# Nanobody edits against a bacterial cupin type-2 domain-containing protein

Target sequence: MATALLCAGAGCARDSVLERASLGTHAVAGGKAVTRVEVQRLTLPPGFKAGPHTHPGPVVCYVTEGRILFQVKGQPARYYTAGQTIFEPASTPIERFDNDSSSAPATFIATYLLGDQDTELLHRLQ

Starting nanobody, numbered sequentially rather than by an antibody scheme: QVQLQESGGGLVQAGGSLRLSCTYSGQTNWIYGMGWFRQAPGKERETVATIIFYDGSTQYADAVKGRFTISRDNAKDTVYLEMNSLKPEDTAVYYCASFDFGSRPGKPSNWGQGTQVTVSS

Predicted structure:
């Protein structure tokens, strides 16, 4: 929570200033030669389970509606809701990317960072 | 794997009707839509019609608008192409294809073997 201390006694309210909030900073291990950015809006129906998969490049997902259960293999699962971002590292097994609601869809904006050789957006593991 | 099986092709006279069926099975949890494509001899394969599973939205090639209808029967894991007012230029091998979550939008991931439609004048 940021306090607008510079506005004390000046007649300006906190609501009148530009607000900025970080939604995350993520290292791209080993780098990625990005030549193309693909952006999609995806809506997962209730009960959708992506299953284990990888991406050839990093993916940033901004949740706009509902919630997503996200898990990198070997790490704890976490829920993400509207206004939060999910980072899927390149070449890293993703165990879960699920909408486990029984009734509500989940919507997010996926931004795929891709190189010249990347012809698929993800690869299913199994 | 996803398996796609077409049926319903055949020989029909111009002005006639035909219904193609495509049954999908296997690892279908990533399928978000299906489409029908066709390829006439010496021509590139072209999109005929697509359907998105979540909201039922459809798109059609200009050449078939008003004559062809794509639909889905969720209970039977089947997508149909109802073809009416058929013309000799509709003669082609028709392919069913699936669109999977991990593919680029509009780019098919799996293909059926195809079914021949021949429209005689």
């Amino acid at each position: 929570m940021a306090t607008a201390l510079l506005c004390a006694g000046a007649g300006c309210a906190r609501d009148s200033v530009l607000e900025r909030a970080s939604l995350g900073t993520h290292a791209v291990a080993g780098g990625k030669a990005v030549t193309r950015v693909e952006v999609q809006r995806l809506t997962l129906p209730p009960g959708f389970k992506a299953g284990p998969h990888t991406h050839p490049g990093p993916v940033v997902c901004y949740v706009t509606e509902g919630r997503i259960l996200f898990q990198v293999k070997g790490q704890p699962a976490r829920y993400y809701t509207a206004g939060q971002t999910i980072f899927e590292p390149a070449s890293t097994p993703i165990e879960r990317f699920d909408n486990d609601s029984s009734s509500a869809p989940a919507t997010f904006i996926a931004t795929y960072l891709l190189g010249d050789q990347d012809t698929e957006l993800l690869h299913r593991l199994q | 794997q996803v398996q796609l099986q077409e049926s319903g092709g055949g020989l029909v006279q111009a002005g006639g009707s035909l219904r193609l069926s495509c049954t999908y099975s296997g690892q279908t949890n990533w399928i978000y839509g299906m489409g029908w494509f066709r390829q006439a001899p010496g021509k590139e394969r072209e999109t005929v019609a697509t359907i998105i599973f979540y909201d039922g939205s459809t798109q059609y090639a200009d050449a078939v608008k008003g004559r062809f209808t794509i639909s889905r029967d969720n209970a039977k894991d089947t997508v149909y192409l109802e073809m009416n007012s058929l013309k000799p230029e509709d003669t082609a091998v028709y392919y069913c294809a699936s669109f999977d979550f991990g593919s680029r939008p509009g780019k098919p991931s799996n293909w059926g073997q195809g079914t021949q439609v021949t429209v005689s004048s």

All structures and binding changes here are computed, not measured, and each outcome reflects how a prediction model scores that variant's interface.

## Mutant 1: N29F

What happens when N29, in the binder's CDR1, becomes phenylalanine?

Result: Predicted binding is reduced, and the starting design remains the baseline. N29 hydrogen-bonds to the backbone of K49, in a target loop. A phenyl ring cannot make that bond, which may be why the mutant has no reliable modelled placement on the target.

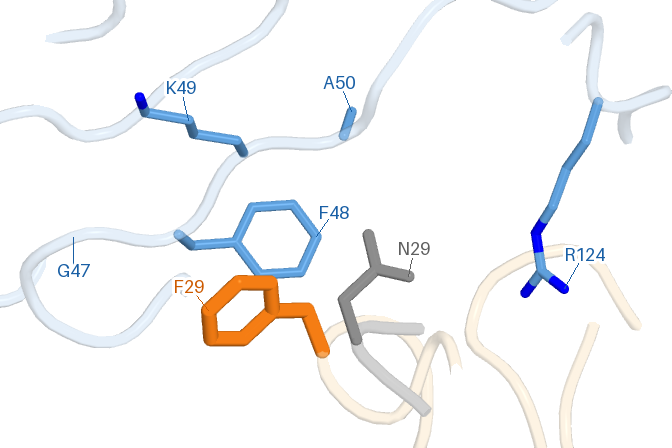
N29F is shown near target K49, A50 and R124, with the old side chain gray, the new one orange and target residues blue. Only one of the repeated predictions is pictured each time, with dashes for its possible hydrogen bonds; the discussion ignores those that don't recur across predictions.

## Mutant 2: N29K

How does lysine fare at the same position?

Result: This mutant is inferior by the score and is set aside. The model cannot place it with confidence. Lysine can donate hydrogen bonds, but its long, charged side chain is probably a poor substitute for the short amide that reaches the backbone of target K49.

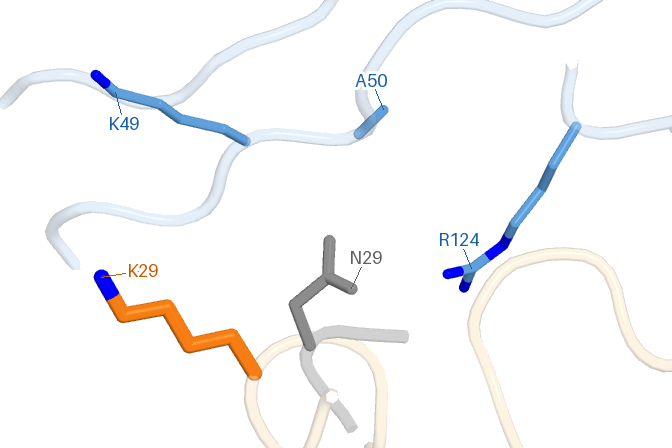
N29K is drawn with target K49, A50 and R124.

## Mutant 3: G102K

What does lysine do in place of the binder's G102, in CDR3?

Result: Computed binding goes down, so glycine stays. G102 forms a backbone-to-backbone hydrogen bond with target L121, whereas the mutant has no dependable binding geometry. Where two main chains approach this closely, a long, charged side chain may be hard to accommodate.

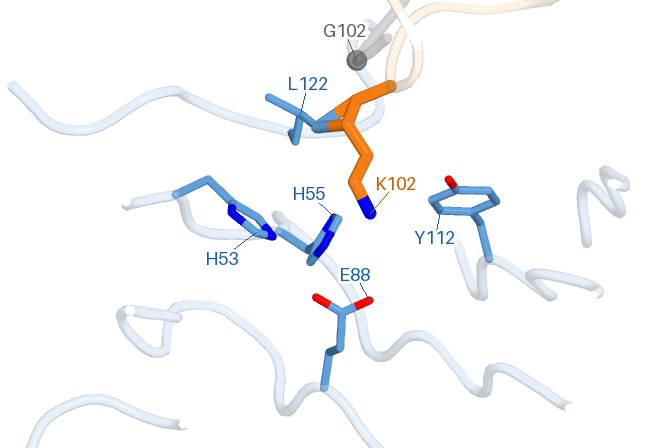
G102K appears with target H53, H55, E88, Y112 and L122.

## Mutant 4: W30L

What follows from replacing the binder's CDR1 tryptophan with leucine?

Result: Predicted binding is reduced, and the baseline is kept. W30 rests against target F48, A50, L122 and R124 and hydrogen-bonds to the backbone of A50, bridging two loop segments. Leucine is hydrophobic too, but it is smaller and has no side-chain donor. Those differences could explain why the model finds no convincing arrangement for the complex.

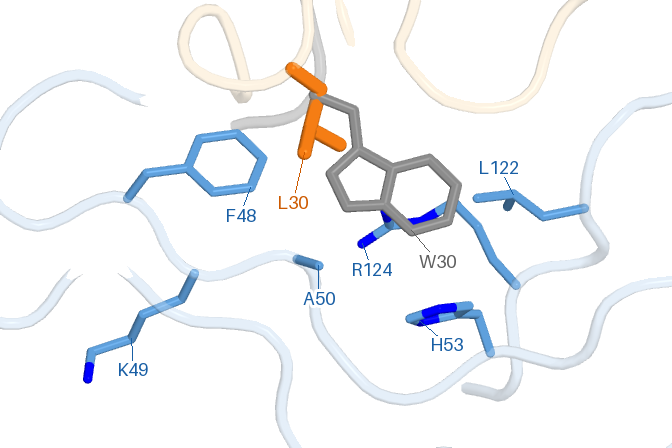
W30L is shown among target F48, K49, A50, H53, L122 and R124.

## Mutant 5: Y54F

What is the effect of removing the hydroxyl from Y54, in the binder's CDR2?

Result: The mutant is superior by the score, and Y54F enters the baseline. Y54 lies against target T43, while F54 has no consistent contact with the target.

The gains appear elsewhere. The backbone of binder Q27 hydrogen-bonds to target R124, binder G102 adds a backbone-to-backbone bond with target L122, and binder R104 leans against target R36. Binder W30 loses its nonpolar contact with target A50 but keeps the hydrogen bond. The benefit therefore seems indirect, perhaps from a small shift in how the nanobody sits.

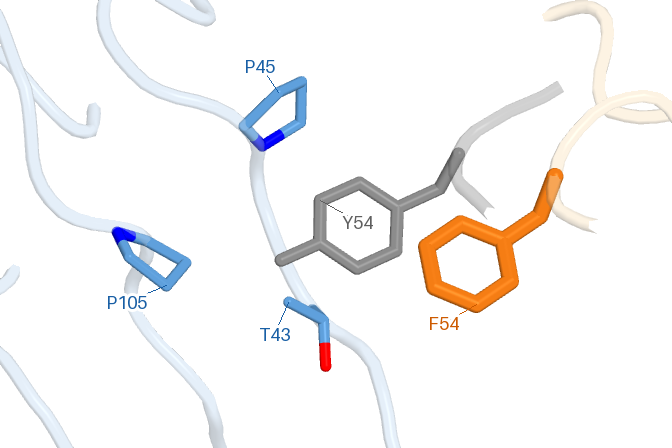
Y54F is drawn beside target T43, P45 and P105.

## Mutant 6: W30F

With Y54F in place, how does phenylalanine perform at binder position 30?

Result: Computed binding goes down, and the edit is dropped. In this baseline, W30 contacts target H53, L122 and R124 and bonds to the backbone of A50. With F30, the placement of the nanobody becomes uncertain. Aromatic character alone appears insufficient, since phenylalanine lacks both the breadth of tryptophan's indole and its NH donor.

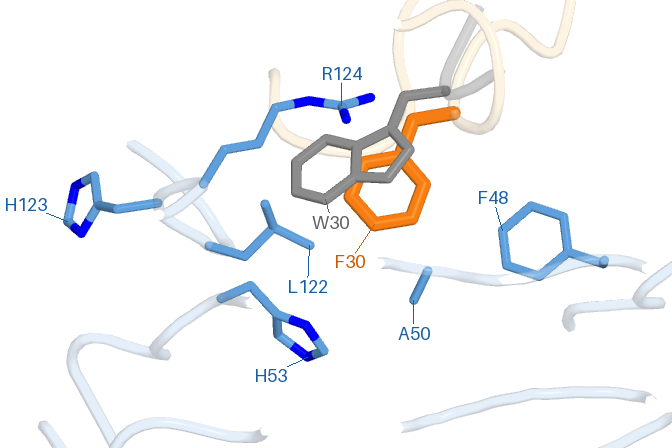
W30F appears with target F48, A50, H53, L122, H123 and R124.

## Mutant 7: R104S

What happens when R104, in the binder's CDR3, is shortened to serine?

Result: Predicted binding is improved, and R104S joins Y54F in the baseline. R104 forms a salt bridge with target E38 and presses against R36, E38 and L121, but it also brings its positive charge close to that of R36. S104 simply hydrogen-bonds to E38. Elsewhere, the backbone bond between binder G102 and target L122 disappears.

Serine plausibly keeps a polar link to E38 while relieving repulsion from R36. A salt bridge has to be weighed together with the charges around it.

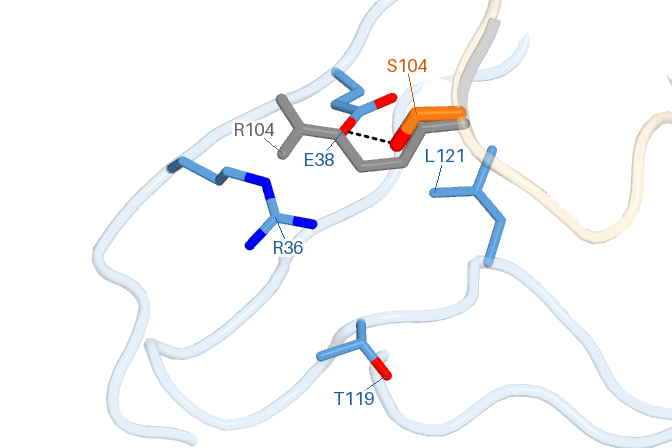
R104S is shown with target R36, E38, T119 and L121.

## Mutant 8: W30L

How does leucine at binder position 30 fare alongside Y54F and R104S?

Result: It is far inferior by the score, so W30 is retained. Tryptophan still bonds to the backbone of target A50 and contacts H53, L122 and R124, while the leucine mutant again cannot be positioned reliably. The edits in CDR2 and CDR3 do not appear to make the indole dispensable.

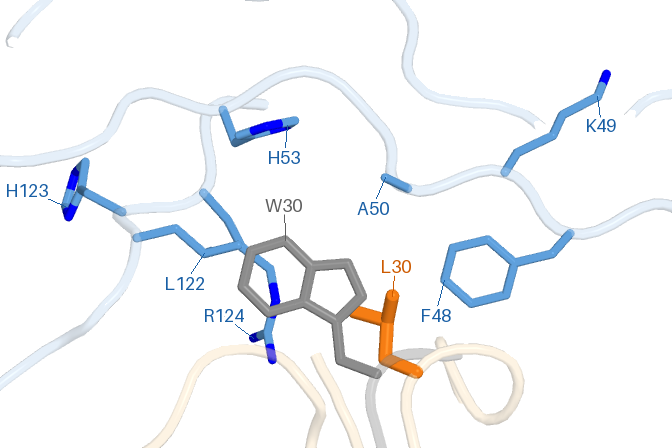
W30L is drawn with target F48, K49, A50, H53 and L122 through R124.

## Mutant 9: S104N

What does asparagine do in place of the binder's S104?

Result: Computed binding goes down sharply, and serine stays. S104 hydrogen-bonds to target E38, but the mutant yields no trustworthy complex. Asparagine could in principle make a similar bond, and the larger arginine fits here in earlier designs, so neither polarity nor size alone accounts for the drop. The contacts leave it unexplained.

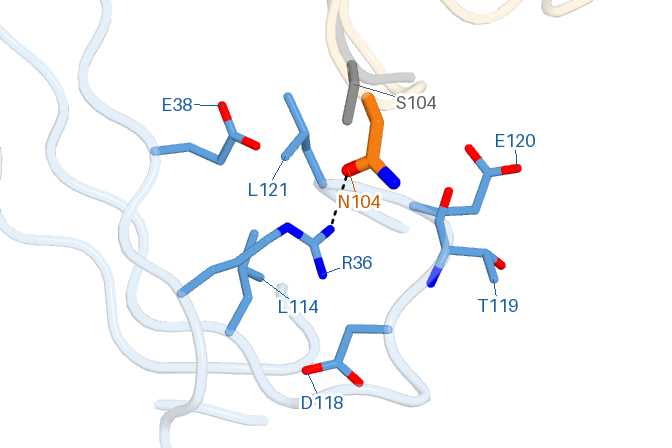
S104N appears near target R36, E38, L114 and D118 through L121.

## Mutant 10: F101I

What comes of exchanging F101, in the binder's CDR3, for isoleucine?

Result: Predicted binding is greatly improved, and the baseline now carries Y54F, R104S and F101I. F101 touches target L42, F48 and L122, whereas I101 keeps only L42, on a strand. Two links to target E120 also vanish: a hydrogen bond from binder S103 and a salt bridge from binder K107.

These losses do not explain the gain. A compact, branched side chain may fit against L42 more comfortably than a ring does, but that is an inference.

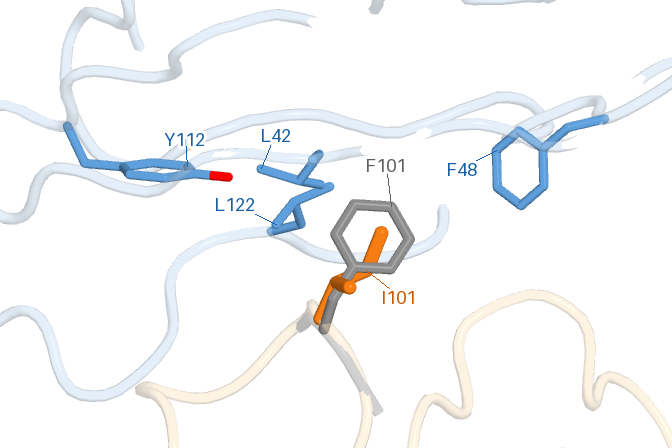
F101I is shown among target L42, F48, Y112 and L122.

## Mutant 11: W30F

How does phenylalanine at binder position 30 behave once I101 is present?

Result: The mutant is inferior by the score and is not carried forward. This time its contacts can be read: F30 nestles against target F48, A50, L122 and R124. It lacks tryptophan's contact with H53 and the hydrogen bond to the A50 backbone. A ring can evidently occupy the modelled site, which suggests that the indole's extra reach, its donor, or both make the difference.

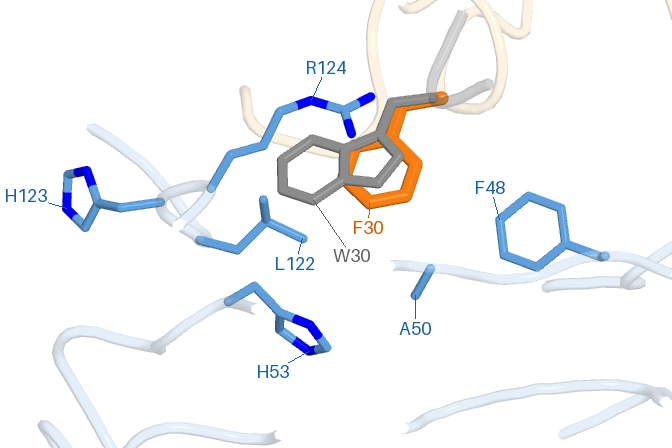
W30F is drawn among target F48, A50, H53 and L122 through R124.

## Mutant 12: G102A

What is the effect of adding a methyl group at the binder's G102?

Result: Predicted binding is essentially unchanged, so the baseline keeps glycine. A102 preserves the backbone-to-backbone bond with target L121. Binder N29 gains a hydrogen bond to the backbone of target A50, and binder W30 and F54 pick up contacts with target H123 and T43, respectively, with no net benefit. Taken with G102K, this suggests that the position tolerates a small side chain but not a long, charged one.

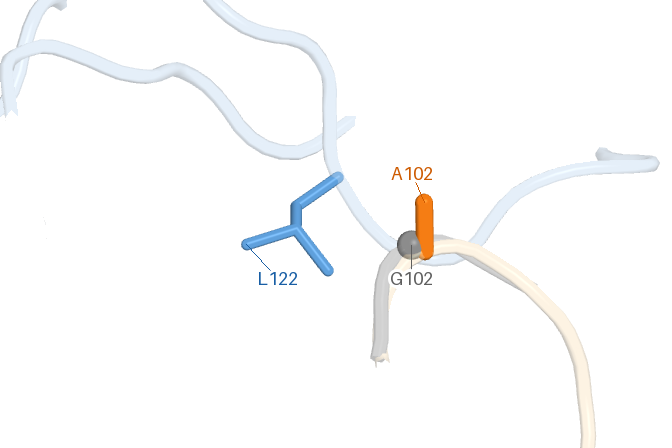
G102A is shown beside target L122.

## Mutant 13: W30D

What happens with aspartate in place of the binder's W30?

Result: Computed binding falls steeply, and the edit is discarded. D30 forms a salt bridge with target R124 and touches F48, but it gives up the A50 backbone bond and the contacts with H53 and L122.

Binder Q27 also loses its close fit against target R124, binder N29 its hydrogen bond to R124, and binder P105 its contact with target Q40. The backbone of binder S103 gains a bond to Q40. The new polar links apparently cannot replace a broad ring that may also help position its neighbours.

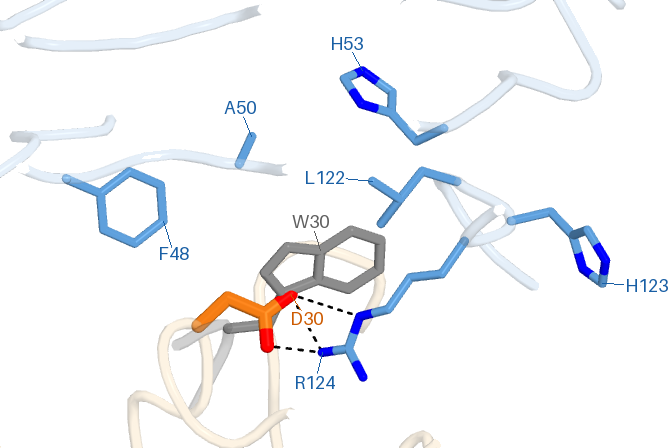
W30D appears with target F48, A50, H53, L122, H123 and R124.

## Mutant 14: S103N

How does asparagine fare in place of S103, in the binder's CDR3?

Result: The two designs are about level by the score, and serine is kept. S103 only grazes target L121, and N103 makes similarly faint contact with T119, E120 and L121. Binder W30 gains contact with target H123, and binder F54 with target T43. Position 103 seems to lie at the rim of the interface, where a modest polar swap matters little.

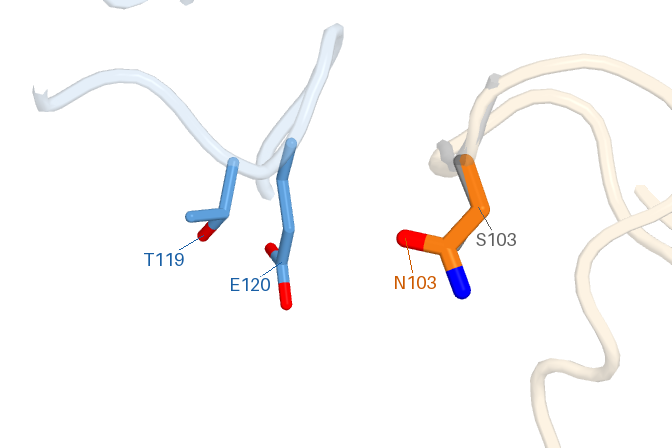
S103N is drawn beside target T119 and E120.

## Mutant 15: S103W

What does tryptophan do at that same position?

Result: Predicted binding is greatly reduced, leaving the baseline as it is. Although S103 merely brushes target L121, the mutant has no well-defined placement. The bulky indole may crowd the target loop or disturb the neighbouring binder residues G102 and S104, both of which hydrogen-bond to the target.

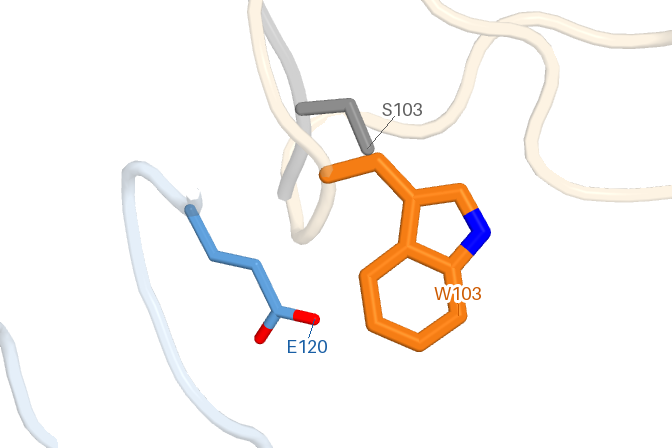
S103W is shown next to target E120.

## Mutant 16: N29L

What follows when the binder's N29 becomes leucine, a residue of similar size?

Result: This mutant is far inferior by the score, so asparagine stays. In this baseline, N29 hydrogen-bonds to both the backbone of target K49 and target R124. L29 makes neither bond and only skims F48 and K49. Together with the phenylalanine and lysine mutants, this points to a need for a short side chain that can hydrogen-bond.

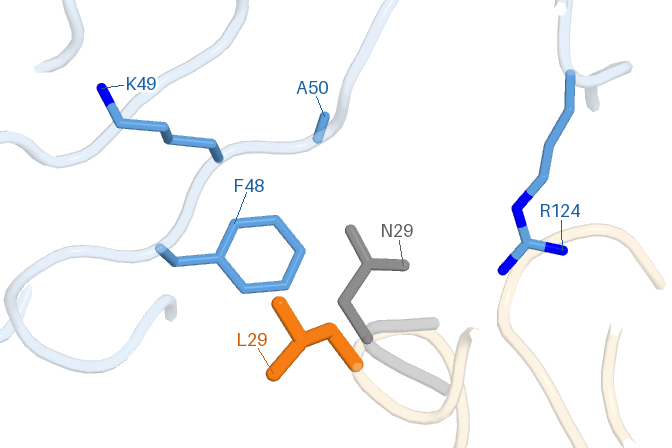
N29L appears with target F48, K49, A50 and R124.

## The final design

The best design combines Y54F, F101I and R104S. It is far superior to the starting nanobody by the score, and its interface is predicted with confidence.

Final sequence: QVQLQESGGGLVQAGGSLRLSCTYSGQTNWIYGMGWFRQAPGKERETVATIIFFDGSTQYADAVKGRFTISRDNAKDTVYLEMNSLKPEDTAVYYCASFDIGSSPGKPSNWGQGTQVTVSS

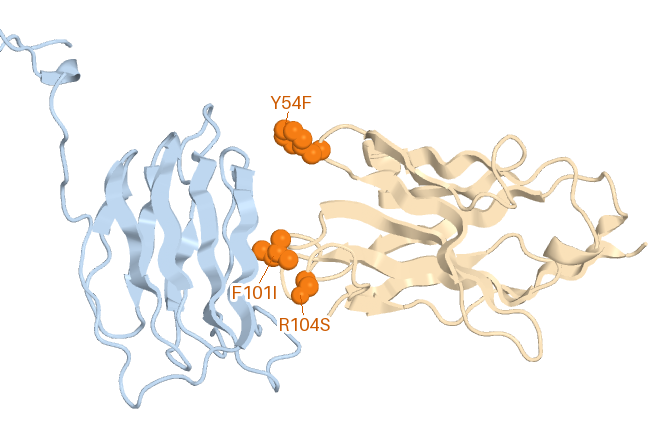
The whole final complex is shown with the target pale blue, the binder pale orange and the side chains that differ from the start as orange spheres.

## What this target wants from a binder

In CDR1, the predictions favor tryptophan at 30, bonded to the backbone of target A50 and resting against H53, L122 and R124. At 29 they favor asparagine, linking the target's K49 backbone and R124. Binder Q27 adds bonds to target R124 and Q126. In CDR2, phenylalanine is preferred to tyrosine at 54, apparently for indirect reasons.

In CDR3, the predictions favor compact side chains: isoleucine at 101 against target L42, glycine or alanine at 102 for the backbone bond to target L121, and serine at 104 for target E38. Position 103 accepts serine or asparagine. Binder P105 rests on target Q40, and binder K107 bonds to the backbone of target T119, though neither is varied here.

The predictions argue against leucine, phenylalanine or aspartate at 30, and against phenylalanine, lysine or leucine at 29. They also disfavor lysine at 102, tryptophan at 103, and asparagine at 104, as well as arginine there, whose charge sits close to target R36.